# Nanobody design against a Kribbella Hint domain protein

The target was a Hedgehog/Intein (Hint) domain-containing protein from Kribbella, and the sequence used may cover only one domain. The binding site combined helices, strands and loops, including the N-terminus. All structures and effects on binding reported here came from computation, not experiment.

Target sequence: MSQPVAVSDLNPGDYVWDIGWTTPLFVTGVSTPMHPALETAGYLVVAGHRFLLTENHWSPREQKLTYRANKQLTLDDPAVAASIYGAPAGKERSMARTITTIKPTTV

Starting nanobody: EVQLVESGGGLVQPGGSLRLSCVGSGRLDDIFFTGWYRQAPGQEPEFLARIYYNGITAYADSVKGRFTISRDLAKSTVYLQMDYLKPEDTAVYYCNAASFSRDTLAWGQGTQVTVSS

The predicted pose of the binder on its target:
């Protein structure tokens, strides 16, 4: 099941989308911004890898994106996303060893 | 390039059903996924469903069990079957597509769905 998720609720290993993206971001972490004014204003820094669809692999470079903590992204079903995209290099060992299909919640 | 045209929107009573169509033309063998979004006035766009080139689907939690995405490859068409419609489903519905060769989405023009007594 895909569902909305606030940036403040992201976890490493999440696959997330913003509007207009062609590929998900695989989240590696969430941290406070280095600039104190951004921290006070309620921003967080999301680190992750984008899937490069035209190259058919994950970007080897981690990106950092600054969002308000309450910014809503779309959290993908990790079993579905992993079956389509896999995981970035070095992350596959922890993800690929135990992938459990998440059953849909009752509506 | 891929071009997308939605149709099938309209006025329907609560509890009713509607099927939206997204007809594609152009480089259709280049499509990685086709999906549906909706946007009500004054709200952010909301993801509903997508279907990948290999037939795998993903659904938003808010519509699972009521909406079904499907495709007819012979007609180059992706459908959104919407059942048990509620007034809060009132929105403009858009289809989009990601292609293997482009880093941008193709979008349809949108079709209005109004659920009202």
């Amino acid at each position: 099941m895909s569902q909305p998720v606030a940036v403040s609720d992201l976890n490493p290993g999440d696959y997330v989308w913003d509007i207009g993206w062609t590929t998900p971001l695989f989240v590696t972490g969430v941290s406070t911004p280095m600039h104190p004014a951004l921290e006070t204003a309620g921003y967080l820094v999301v680190a992750g890898h984008r899937f490069l669809l035209t190259e058919n692999h994950w970007s080897p470079r981690e990106q950092k994106l600054t969002y308000r903590a309450n910014k809503q992204l779309t959290l993908d079903d990790p079993a579905v996303a992993a079956s389509i995209y896999g995981a970035p290099a070095g992350k596959e060992r922890s993800m690929a060893r135990t992938i459990t299909t998440i059953k849909p919640t009752t509506v | 390039e891929v071009q997308l045209v939605e149709s099938g929107g309209g006025l329907v009573q609560p509890g009713g059903s509607l099927r939206l169509s997204c007809v594609g033309s152009g480089r259709l063998d280049d499509i990685f996924f086709t999906g549906w979004y909706r946007q009500a006035p004054g709200q952010e766009p909301e993801f509903l469903a997508r279907i990948y080139y290999n037939g795998i689907t993903a659904y938003a939690d808010s519509v699972k069990g009521r909406f079904t995405i499907s495709r007819d490859l012979a007609k180059s068409t992706v459908y959104l079957q919407m059942d048990y419609l509620k007034p809060e489903d009132t929105a403009v519905y858009y289809c989009n597509a990601a292609s293997f060769s482009r880093d941008t989405l193709a979008w349809g023009q949108g079709t209005q769905v109004t659920v009202s007594s």

Residues are numbered sequentially along each chain, not by an antibody scheme. Each variant was built on and compared with the baseline, the best design up to that point.

## 1. S99N

Introduced into the binder's CDR3, S99N was a major setback for predicted binding. The serine had only grazed target L53, and the asparagine variant could not be placed reliably. So marginal a contact did not explain the loss.

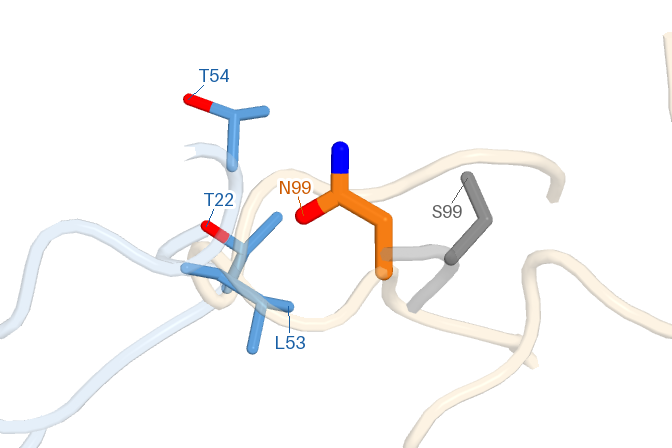
S99N overlaid on the baseline pose near target T22, L53 and T54, with the old side chain gray, the new one orange and target residues blue. Dashes in these pictures mark polar contacts in a single prediction; a bond that most other predictions lack is treated as absent in the text.

## 2. Y52A, I56L and T104I

For the variant with Y52A, I56L and T104I, predicted affinity declined steeply. In CDR2, Y52 had rested against target I84 and Y85, hydrogen bonding to the latter, while I56 also met I84. T104 in CDR3 had only brushed target T22. No dependable complex emerged. Losing the tyrosine ring was a plausible cause, though untested on its own here.

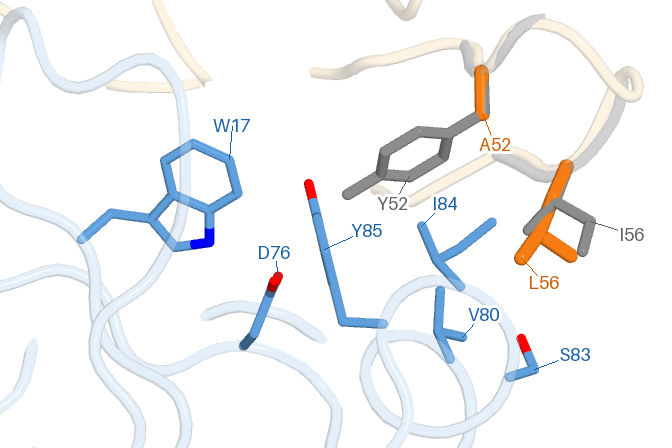
Y52A and I56L overlaid on the baseline pose near target V80, I84 and Y85.

## 3. F32L

Upon F32L, the complex was predicted to form less readily. The CDR1 phenylalanine had spanned target L53, I84 and Y85. Leucine kept L53 and Y85 but exchanged I84 for I102, which binder F100 now also reached. A broad ring apparently suited this hydrophobic patch better than a smaller, branched chain.

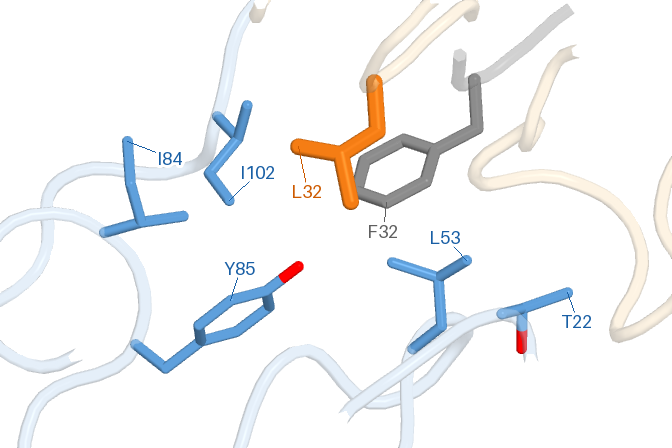
F32L with target L53, I84, Y85 and I102.

## 4. R50E, T57F and L105S

Together, R50E, T57F and L105S severely impaired modelled binding. R50 in CDR2 had lain against target W17 and formed a salt bridge with D76, while T57 skimmed target V80. L105 in CDR3 had covered the target loop from G20 to T22. The variant's position was unresolved. Charge repulsion from D76 and lost hydrophobic cover could each have contributed.

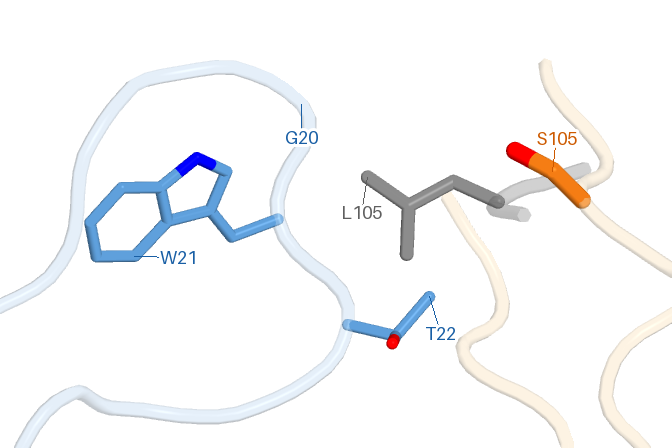
L105S overlaid on the baseline pose beside target G20, W21 and T22.

## 5. F100Y

When the binder took on F100Y, its predicted engagement with the target was enhanced. Both rings lay against target L53 from CDR3, and framework W107 gained contact with target I19. Tyrosine preserved the aromatic packing, but no new hydrogen bond accounted for the benefit. F100Y entered the baseline.

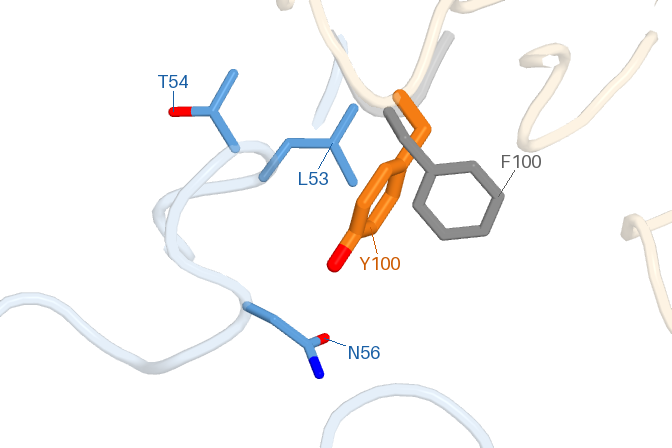
F100Y with target L53, T54 and N56.

## 6. Y52E

Introduced alone, Y52E was a severe setback for computed binding. Glutamate replaced the ring that had packed against target I84 and Y85 and hydrogen bonded to Y85, and no credible pose remained. This suggested that the largely nonpolar helical patch needed the tyrosine's ring, its hydroxyl or both.

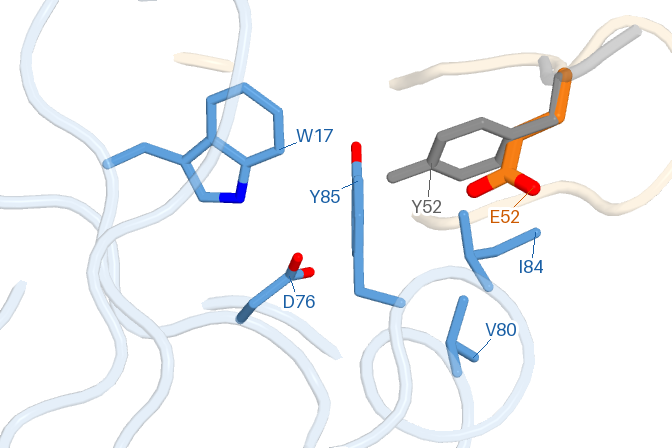
Y52E overlaid on the baseline pose near target V80, I84 and Y85.

## 7. R102T

For the R102T variant, predicted affinity improved. Arginine and threonine alike made only glancing contact with target T54 from CDR3, so the contacts offered no explanation. The replacement joined F100Y in the baseline.

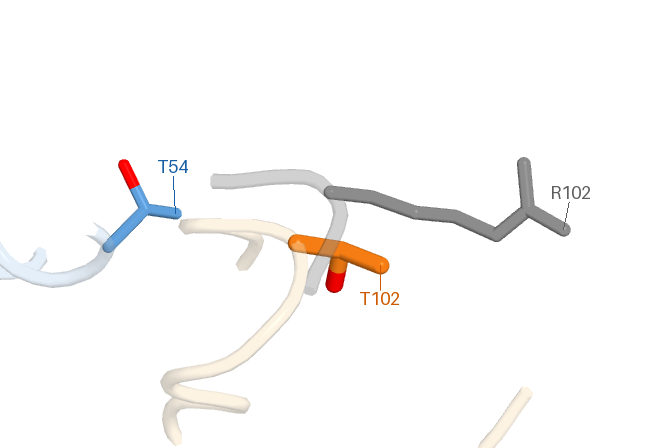
R102T beside target T54.

## 8. R50Y, Y59F and L105A

Upon R50Y, Y59F and L105A, the modelled complex formed far less readily, and its arrangement was uncertain. Tyrosine could not reproduce R50's salt bridge with target D76, and alanine offered less surface than L105 to target G20 and T22. Y59 in CDR2 had contacted target M1 and bonded backbone to backbone with S2, which phenylalanine could in principle still do. The effects could not be separated.

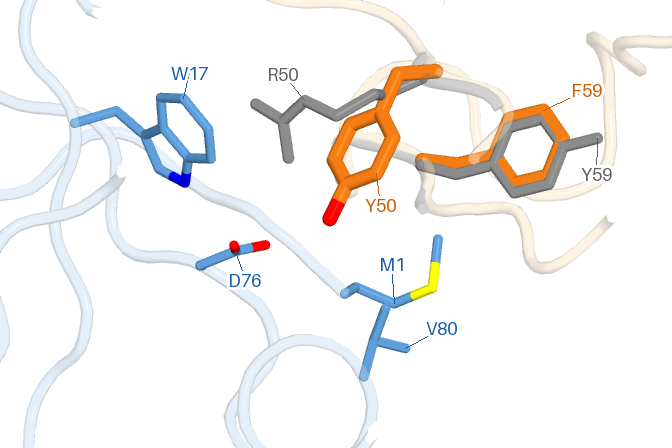
R50Y and Y59F overlaid on the baseline pose near target M1, W17 and D76.

## 9. R50W, Y52L and I56M

Combined, R50W, Y52L and I56M greatly impaired predicted binding, leaving no trustworthy pose. The new side chains were hydrophobic, like target W17, I84 and Y85, which the originals had covered. However, they could supply neither the salt bridge to D76 nor the tyrosine's hydrogen bond to Y85, so hydrophobicity alone seemed insufficient.

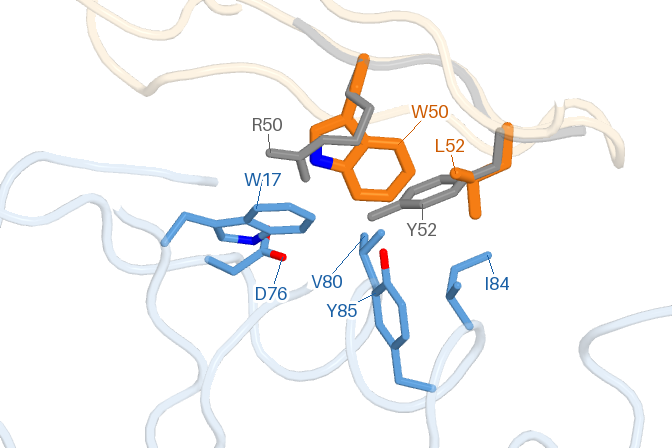
R50W and Y52L overlaid on the baseline pose near target W17, D76, I84 and Y85.

## 10. S101H

With S101H, the binder's expected engagement was essentially preserved. Histidine, like serine, only skimmed target T54, suggesting room to spare at this CDR3 position. The baseline was unchanged.

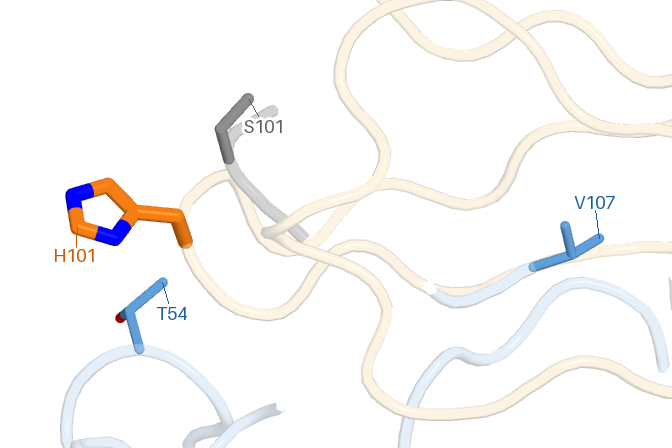
S101H with target T54 and V107.

## 11. S99D

Introduced into the baseline, S99D was a roughly neutral change for predicted binding. Aspartate still just brushed target L53, but the pose shifted, bringing binder F32 and Y53 against target I99. The contacts did not show why aspartate was tolerated when the similarly sized asparagine, on an earlier baseline, was not. S99D was not kept.

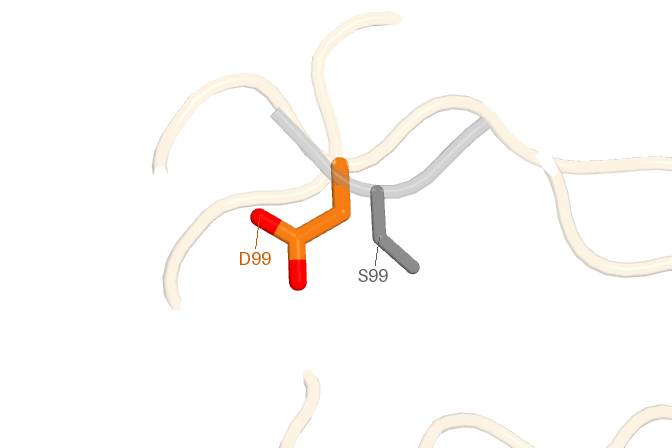
S99D, with no target residue close enough to be drawn.

## 12. F33W, Y52R and Y59Q

For the variant with F33W, Y52R and Y59Q, computed affinity fell sharply, and no reliable placement was found. F33 in CDR1 had sat against target W17 and T22, Y52 against I84 and Y85, and Y59 against M1. Losing Y52 again might have been enough, leaving the other replacements unjudged.

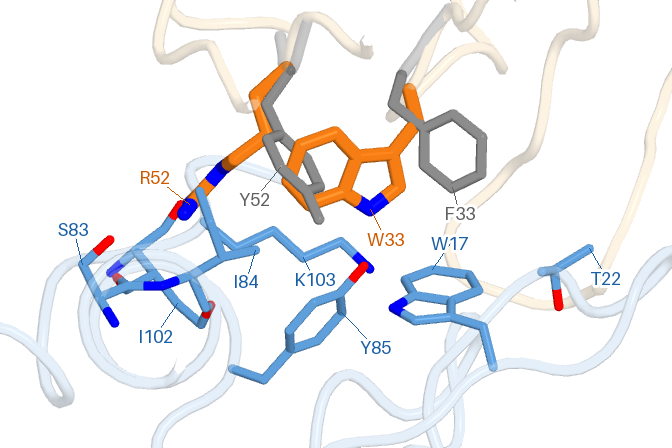
F33W and Y52R overlaid on the baseline pose near target W17, T22, I84 and Y85.

## 13. F33S

Upon F33S, the complex was expected to form less readily. Serine made no lasting contact where phenylalanine had met target W17 and T22. Binder R50 also lost its salt bridge to target D76, and Y100 its packing against target L53. The ring therefore seemed to help seat other parts of the interface.

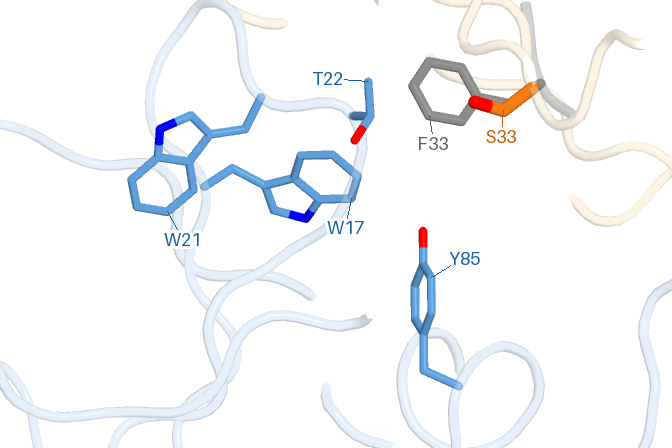
F33S with target W17, W21, T22 and Y85.

## 14. Y53M

Y53M impaired predicted binding. The CDR2 tyrosine had leaned on target I102, whereas methionine hardly reached it. A rigid ring probably covered this loop residue better than a flexible chain.

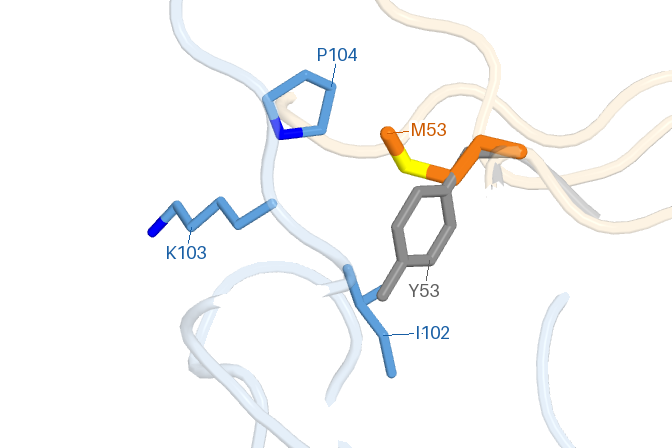
Y53M with target I102, K103 and P104.

## 15. F32G, F33T and S101M

When the binder took on F32G, F33T and S101M, modelled engagement was heavily impaired and the pose became unreliable. CDR1 lost the rings that had met target L53, I84 and Y85, and W17 and T22, respectively. Given the earlier single replacements, this probably mattered more than the change at S101, on the fringe near target T54.

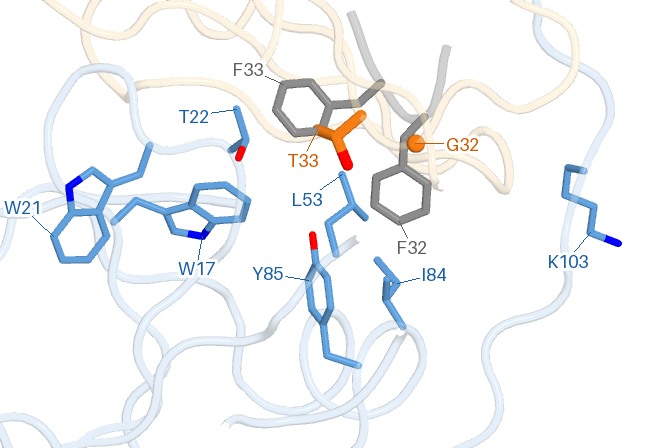
F32G and F33T with target W17, T22, L53, I84 and Y85.

## 16. F32M, Y52M and N54I

Introduced together, F32M, Y52M and N54I were a large setback for predicted binding, with no convincing complex. F32 and Y52 had shared target I84 and Y85, while N54 in CDR2 only grazed I84 and I102. Methionines may have been poor substitutes for the flat rings, although no replacement was isolated.

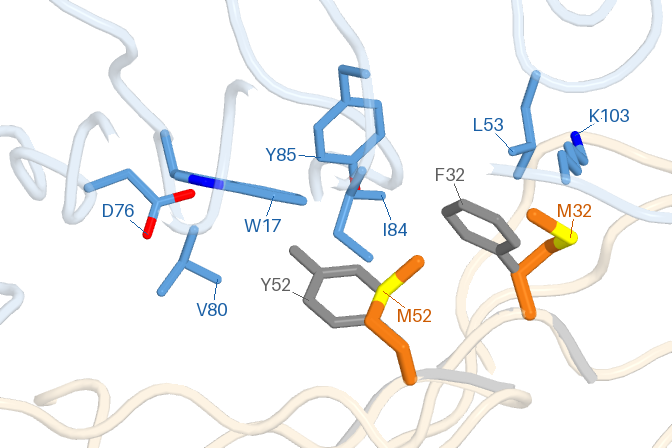
F32M and Y52M overlaid on the baseline pose near target L53, I84 and Y85.

## 17. I56Y

For the I56Y variant, predicted affinity declined steeply. Tyrosine kept the isoleucine's contact with target I84 and added S83, so lost contacts were not the explanation. The larger ring may have fitted awkwardly against the helix.

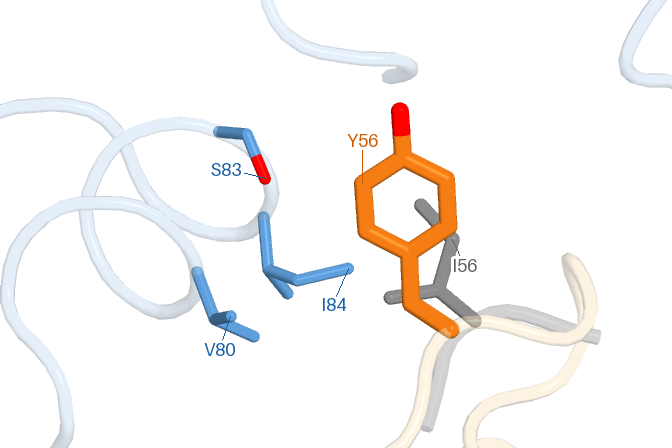
I56Y with target V80, S83 and I84.

## 18. F32L

Upon F32L, now alongside F100Y and R102T, the modelled complex formed much less readily. Leucine again held target L53 and Y85 but missed I84. This time it gained no contact with I102, and binder Y52 lost its hydrogen bond to target Y85, which may explain the larger penalty.

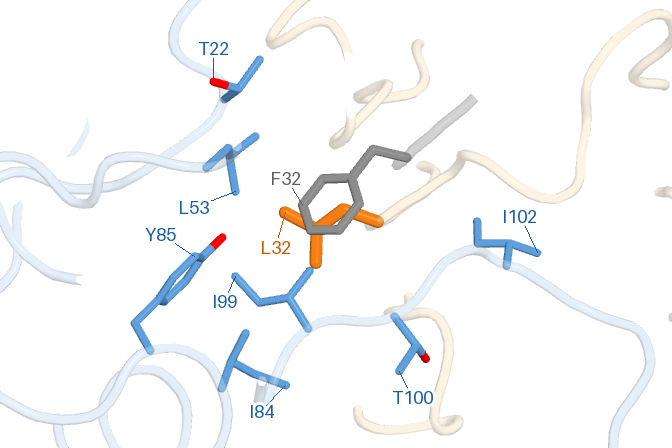
F32L with target L53, I84, Y85 and I102.

## 19. F33Y, S99I and S101K

Together, F33Y, S99I and S101K improved predicted binding. Y33 retained the ring's contacts with target W17 and T22 and added a hydrogen bond to the T22 backbone. Binder I99 and K101, like the serines before them, only brushed target L53 and T54, respectively, while binder A98 lost contact with T22. The new bond was a plausible source of the gain, but F33Y was never tested alone. All three replacements were kept.

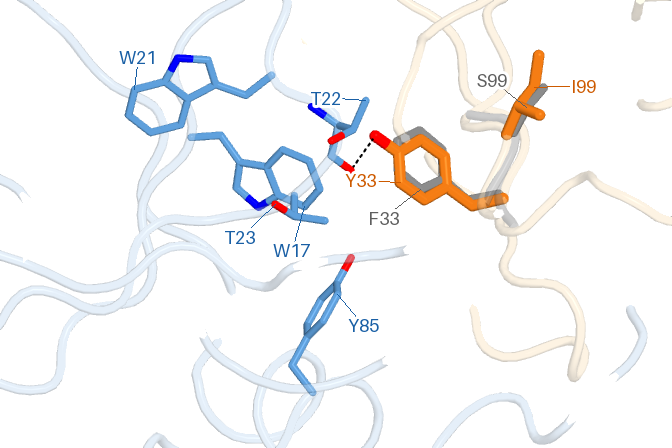
F33Y and S99I with target W17, T22, T23 and Y85.

## The best design

The best design carried F33Y, S99I, F100Y, S101K and R102T. It was predicted to bind far better than the starting nanobody, and its interface was modelled with confidence.

Final sequence: EVQLVESGGGLVQPGGSLRLSCVGSGRLDDIFYTGWYRQAPGQEPEFLARIYYNGITAYADSVKGRFTISRDLAKSTVYLQMDYLKPEDTAVYYCNAAIYKTDTLAWGQGTQVTVSS

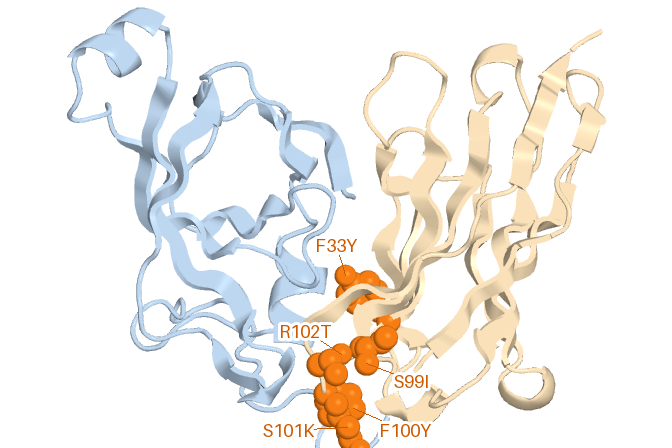
The final complex, with the target pale blue, the binder pale orange and side chains that differ from the start shown as orange spheres.

## What the predictions favored

The predictions favored aromatic side chains over the target's hydrophobic patches: binder F32 across L53, I84 and Y85, Y52 on I84 and Y85 with its hydrogen bond, Y53 toward I102, and Y100 on L53. Position 33 needed a ring against target W17 and T22, and tyrosine also bonded to the backbone there. At position 56, isoleucine was preferred to the bulkier tyrosine.

The best design also kept R50 paired with target D76 and L105 over G20 and T22, though both were only replaced in combinations. Binder D103 hydrogen bonded to target T22, the backbones of Y59 and D61 bonded to S2, and framework Y37, P45 and W107 gathered around I19.

The changes to avoid were removing the rings at 32, 33, 52 or 53, putting tyrosine at 56 and, probably, giving up the positive charge at 50. Peripheral CDR3 positions 99, 101 and 102 offered more freedom, with threonine favored over arginine at 102, although S99N showed that even a marginal contact could be sensitive.